# Editing a minibinder against acylphosphatase

The target is an acylphosphatase from Alphaproteobacteria: MKEIAYSIRVTGHVQGVAYRAWTRSEAQLLGVRGWVRNRGDGSVEALVAGPEDRVKEMVAAMSEGPGAARVTDVWTEPAEPANVPQGFKITG

The starting design is a minibinder of 87 residues: DFLSKKEKKIIKEHMKLVMKVAKEVKVSKKDRKEIKKEMKNIVKEADGSLTLKDILFAILDALVDVAVDKLSDYHIDLLINWILRNA

This is the structural model for those sequences.
């Protein structure tokens, strides 16, 4: 089985708009693991791992976000799937 | 007023559940007052561009902002699933 992982940073109007709870809900639906947190600079950070097609779907969904969000950019960087915990948590 | 009578009732029930969870996970009285204030502000500031689901998730996020270290996966999933069933 081939898994990939991304470290993800989302910018825009993405805090205070339920982005983290929405992200966890989407991750559970798509079957990807990892975590999501708010950053002090107003961005949202996530670590996402799973089957390649599911992770790509997750990144695409995060570019849209929940209805209250206004996503400006999504930045991704490859990450090591072995280092990504099971489940999907809101960490901050 | 863009919210129906039924939608207002759903929001009130969601806010009650959020406060029940905050108490169960032992969020301080001070922090519970902060959560309540923010939930009321979210409802006050909402306009017709937001769906009921958006508002309910924003209310959940108010709890998360204060209590992330105290909330279990069980409690977060309980609240998310409640939103999905009722919105």

The site centres on a target helix carrying R20, A21, W22, R24, S25, Q28 and L29, flanked by loops that contribute G16 to A18, P66 to A68, K89 and I90. All structures, contacts and binding effects described here are computed, not measured.

The starting binder meets this surface mainly with helices 3 and 4. Its D61 and D65 form salt bridges with target R20, its D73 with R24 and K89, and its D77 with R24. Among the nonpolar contacts, binder F57 and L60 rest on target A21, and binder V64 and V68 on target I90. Each trial edits the reference, meaning the best design so far, and is compared with it.

Trial 1. The edits are D to Y at position 61 and D to H at position 77. By the model's reckoning, this variant is a weaker binder than the reference. Binder D61, in helix 3, lies against target A18 and pairs with R20, while D77, in helix 4, engages target R24 and Q28. The variant cannot be placed reliably, so its contacts are unknown. Trading acids for rings beside arginines may cost both charge pairing and fit, and neither edit is kept.

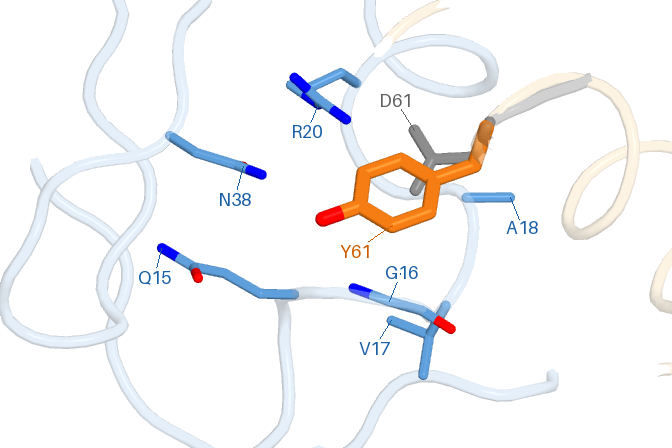
D to Y at position 61, overlaid on the reference pose near target A18 and R20, with the old side chain gray, the new one orange and target residues blue. Throughout, dashed lines are the polar contacts of just the one model drawn; the text follows the consensus of the predictions, so the two can differ.

Trial 2. Helix 4 receives D to T at position 73 and D to Y at position 77. Predicted binding is about level with the reference, which stays. The salt bridges from these positions to target R24 and K89 disappear; T73 grazes target Q28, and Y77 lies on S25 and L29. The binder also shifts: its F57 moves from target A21 to V17 and P66, its L50 and L60 lose contacts, and its D54 pairs with target R70. The new arrangement may offset what is lost.

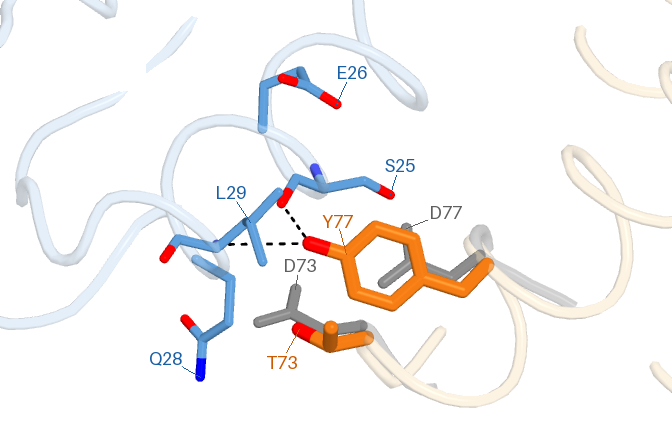
D to T at position 73 and D to Y at position 77 near target S25, Q28 and L29, with the old binder overlaid on the new pose.

Trial 3. With G to P at position 48 and I to L at position 76, the modelled complex seems about as tightly bound as before. Loop position 48 has no lasting contact with the target in either form. In helix 4, leucine leans on target R24 as isoleucine does, consistent with an exchange between nonpolar side chains of equal size. The reference is unchanged.

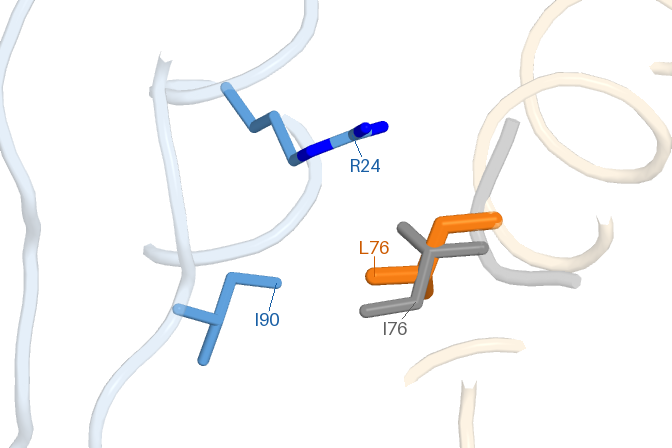
I to L at position 76, beside target R24 and I90.

Trial 4. When D to N at position 77 is introduced, predicted binding holds steady. The salt bridge to target R24 becomes a hydrogen bond, and the hydrogen bond to Q28 remains. A neutral polar group thus appears sufficient here, though the edit is not adopted.

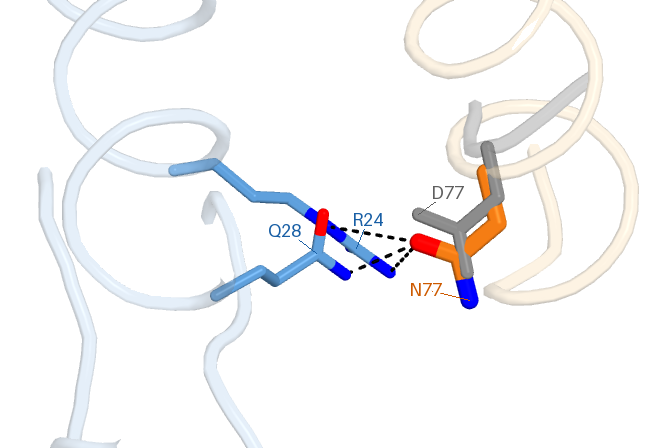
D to N at position 77, beside target R24 and Q28.

Trial 5. For D to W at position 61, the interface is predicted to bind worse. The edit removes the acid that pairs with target R20, and no dependable placement emerges. Tryptophan may be too large for the space beside target A18 and R20. The starting design remains the reference.

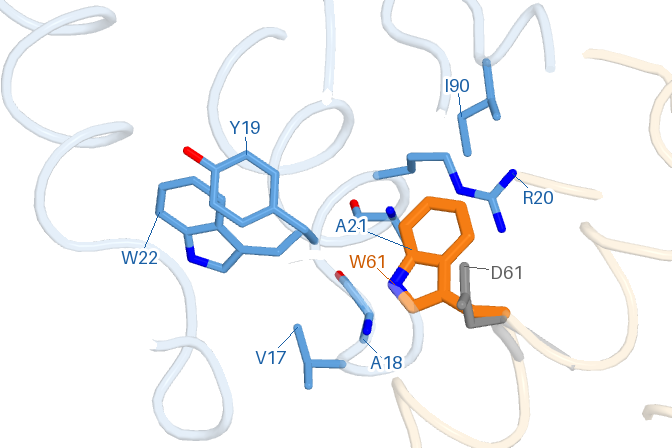
D to W at position 61, overlaid on the reference pose near target A18, R20 and A21.

Trial 6. The edits are I to A at position 42 and D to G at position 61. Computed affinity improves greatly, and this variant becomes the reference. Position 42, in helix 2, makes no steady target contact before or after. G61 gives up the salt bridge to target R20 and only brushes A18, while binder L50 moves from target A68 to G67 and binder D73 settles against R24. Removing the side chain may let helix 3 seat more comfortably, although the two edits are not tested apart.

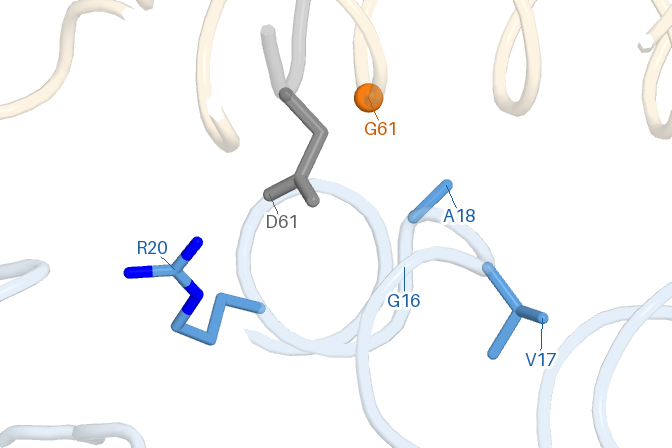
D to G at position 61, near target G16, V17, A18 and R20.

Trial 7. The edit is I to L at position 76, now alone. The model rates the variant a stronger binder, and it becomes the reference. Both side chains touch target R24 and I90, so the contacts do not explain the gain. The same edit makes no clear difference alongside P48 in trial 3, suggesting that its value depends on the rest of the binder.

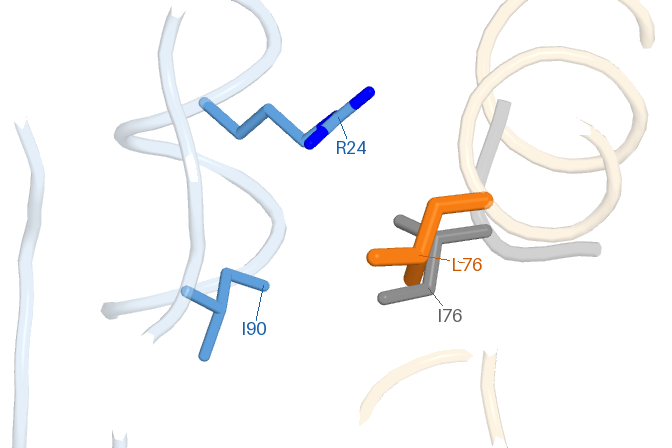
I to L at position 76, with target R24 and I90.

Trial 8. Helix 4 receives I to T at position 80 and W to F at position 82. The prediction is tighter binding, and both edits are carried forward. Where I80 presses on target R24 and S25, the smaller, polar T80 only skims them and Q28. Position 82 has no persistent target contact either way. Binder D73 gains a backbone hydrogen bond with target R24 and binder L84 reaches L29, while L76 leaves target I90. Less bulk at 80 may let the helix settle, but F82 could also contribute.

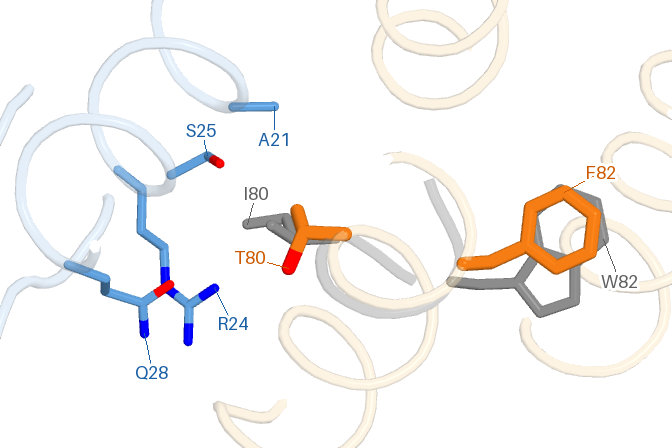
I to T at position 80 and W to F at position 82, with target R24, S25 and Q28.

Trial 9. With G to D at position 61 and T to I at position 80, the modelled complex seems more loosely bound, so the reference stands. These reversions restore the salt bridge from D61 to target R20 and the packing of I80 on R24 and S25. Binder L50 returns from target G67 to A68, and V64 regains target I90. Added contacts evidently need not improve a prediction; one or both of these positions may prefer a smaller residue.

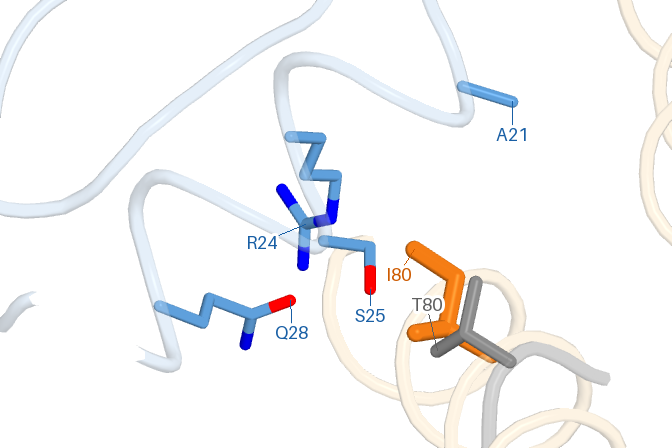
T to I at position 80, near target A21, R24, S25 and Q28.

Trial 10. When V to I at position 64 is introduced into helix 3, predicted binding declines. Valine lightly touches target R20, A21 and I90, whereas isoleucine bears on A21, and binder D54 loses its packing against target G67. The extra carbon may prop the helix away from the target. Valine stays.

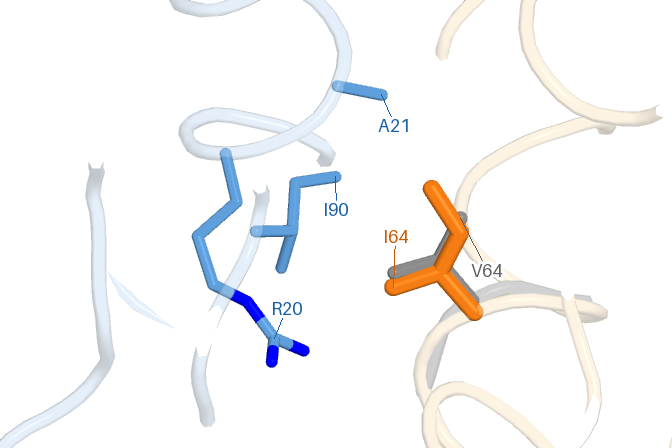
V to I at position 64, among target R20, A21 and I90.

Trial 11. For V to D at position 68 with D to W at position 73, the interface is predicted to bind far worse, and both edits are dropped. In the reference, V68 of helix 3 covers target I90, and D73 pairs with target R24 and K89. The variant has no trustworthy pose. A charge facing a nonpolar residue and a bulky ring replacing a paired acid are both plausible causes.

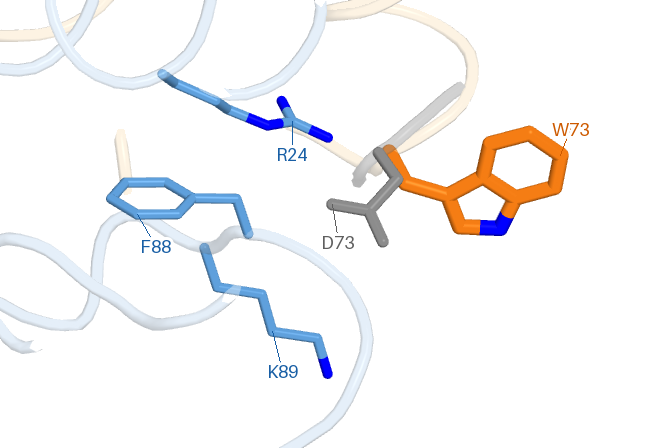
D to W at position 73, near target R24, F88 and K89.

Trial 12. The edits are D to Y at position 65 and D to L at position 73. Expected affinity falls far below that of the reference, which stays. Together they remove the acid facing target R20 from helix 3 and the acid facing R24 and K89 from helix 4. The model finds no convincing placement, so lost charge pairing is a reasonable but unconfirmed explanation.

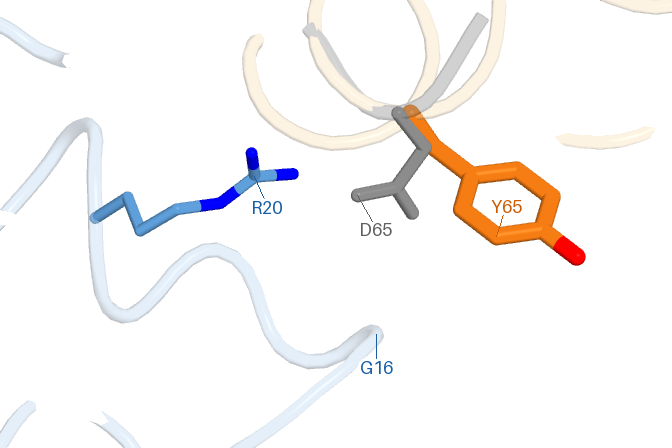
D to Y at position 65, overlaid on the reference pose near target G16 and R20.

Trial 13. The edits are D to E at position 65 and D to L at position 77. By the model's estimate, this is a much weaker binder, and it is set aside. Its contacts cannot be assigned with confidence. Glutamate keeps the charge but may be too long to meet target R20 well, while leucine cannot hydrogen bond to target R24 or Q28 as aspartate and asparagine do. Either edit could be responsible.

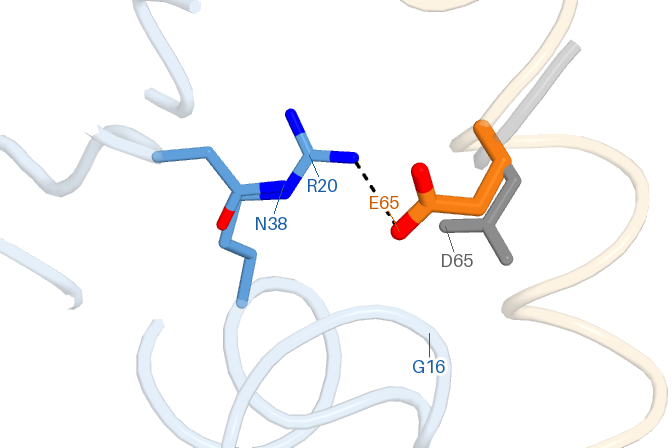
D to E at position 65, near target G16, R20 and N38.

Trial 14. Helix 3 receives A to L at position 58. The prediction is much tighter binding, and the variant becomes the reference. Alanine scarcely reaches target A18, whereas leucine nestles against V17 and A68. Binder L50 adds contact with target A68 and T80 with S25, although D54 loses its packing on G67 and D73 its backbone hydrogen bond. The likely benefit is burial of a nonpolar patch that alanine is too short to cover.

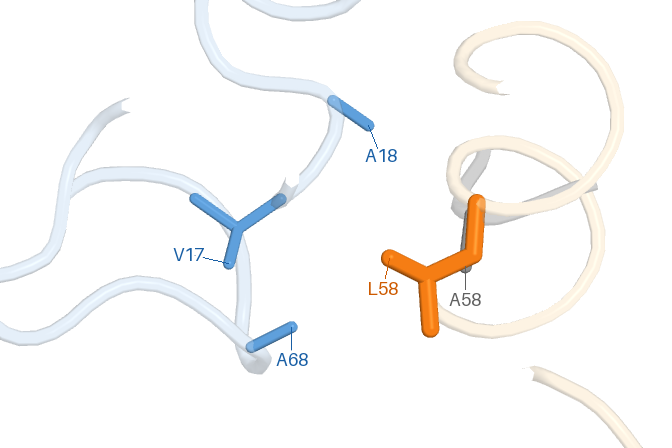
A to L at position 58, beside target V17, A18 and A68.

Trial 15. With G to Y at position 61 and L to V at position 76, the modelled complex seems far more loosely bound, and neither edit is kept. No reliable pose is available. Tyrosine may crowd target A18, in line with the other aromatic residues tried at 61, and the shorter valine may also reach target R24 less well than leucine.

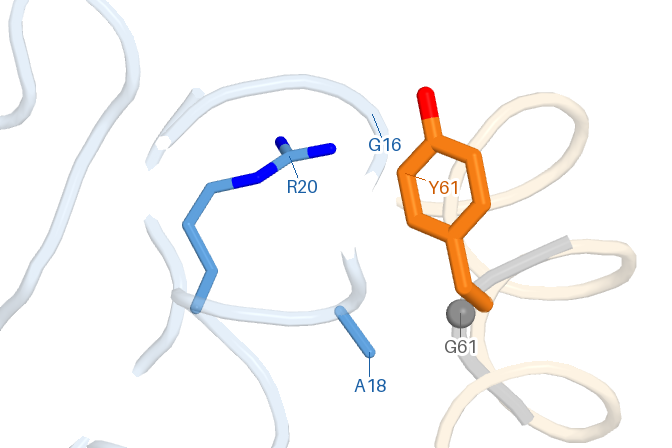
G to Y at position 61, near target G16, A18 and R20.

Trial 16. When F to N at position 57 is introduced into helix 3, predicted binding declines sharply. Phenylalanine spreads across target A21, W22 and S25, but asparagine makes only glancing contact with A18 and W22. Binder L50 also loses target A68, and T80 loses S25. The broad nonpolar ring appears to anchor this part of the interface, and it stays.

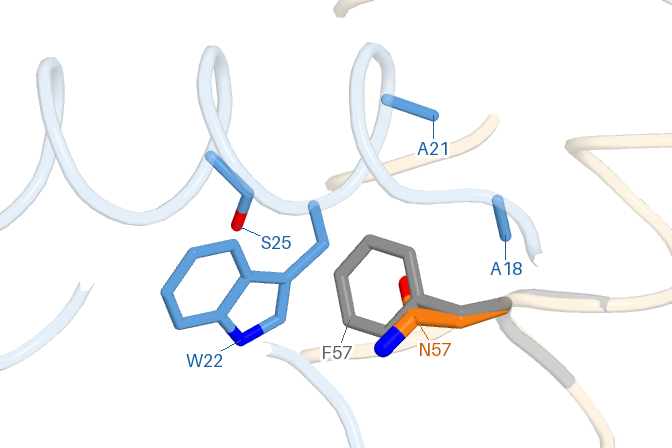
F to N at position 57, among target A18, A21, W22 and S25.

Trial 17. For L to H at position 84, in helix 4, the interface is predicted to bind much as before. Histidine keeps the contact with target L29 and adds a hydrogen bond to S25, while binder T80 loses its packing on that serine. These changes may cancel, and the reference keeps leucine.

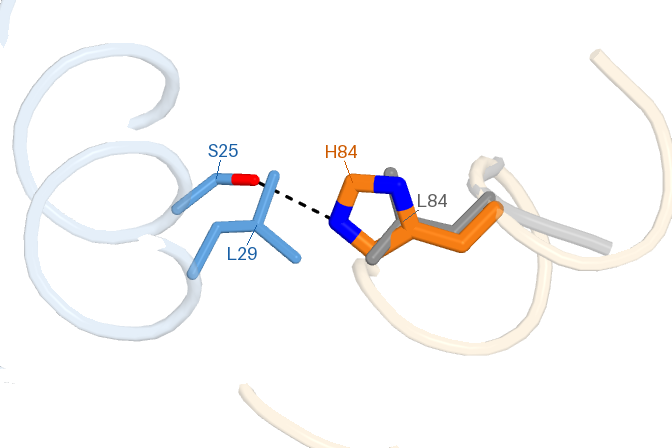
L to H at position 84, beside target S25 and L29.

Trial 18. The edits are E to R at position 34 and D to N at position 77. Computed affinity is essentially retained, so the reference stands. Position 34, in helix 2, has no stable target contact with either charge. N77 again hydrogen bonds to target R24 and Q28 in place of the acid, as in trial 4, while binder T80 slips from target S25.

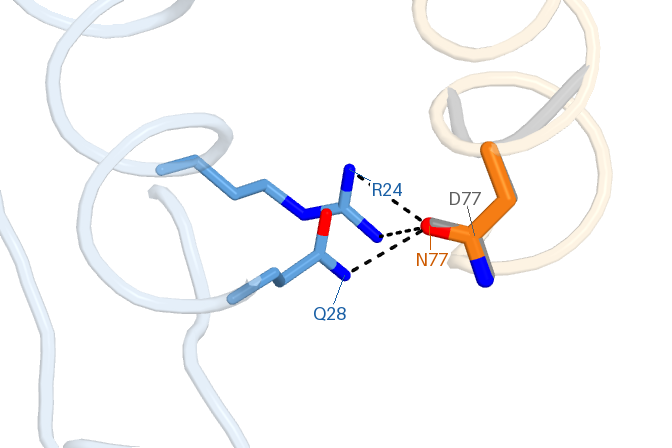
D to N at position 77, with target R24 and Q28.

The best design overall is the variant from trial 14, which carries A42, L58, G61, L76, T80 and F82. It has a confidently modelled interface and is predicted to bind far better than the start.

Its sequence is: DFLSKKEKKIIKEHMKLVMKVAKEVKVSKKDRKEIKKEMKNAVKEADGSLTLKDILFLILGALVDVAVDKLSDYHLDLLTNFILRNA

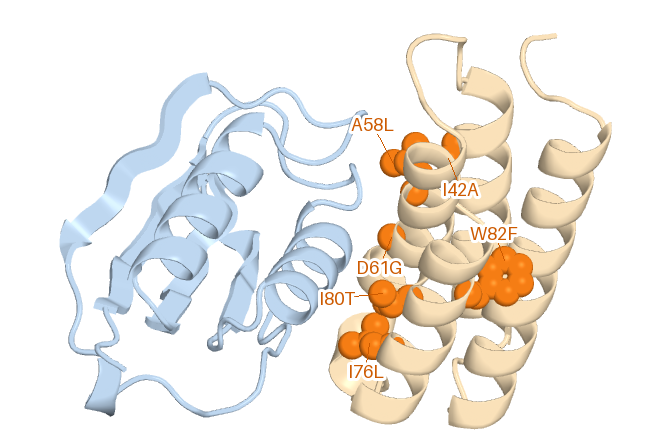
The whole final complex, with the target pale blue, the binder pale orange and side chains that differ from the start as orange spheres.

Against this target, the predictions favor large nonpolar side chains early in binder helix 3: phenylalanine at 57 over target A21, W22 and S25, and leucine at 58 against V17 and A68. Further along, they favor modest size, with valine over isoleucine at 64, and glycine at 61 and threonine at 80, though the evidence for those last two comes from paired edits. Leucine at 76 suits target R24, and binder L50, L60, V68 and L84 complete the nonpolar contact.

The favored design also meets the target's basic residues with aspartates, at 65 for R20 and at 73 for R24 and K89, although neither is tested alone and a shifted pose manages without D73. Position 77 accepts aspartate or asparagine to engage target R24 and Q28. The predictions argue against aromatic bulk at 61, a small polar residue at 57 and extra bulk at 64 and, less certainly, against a charge at 68 or disturbing several of the acids at once.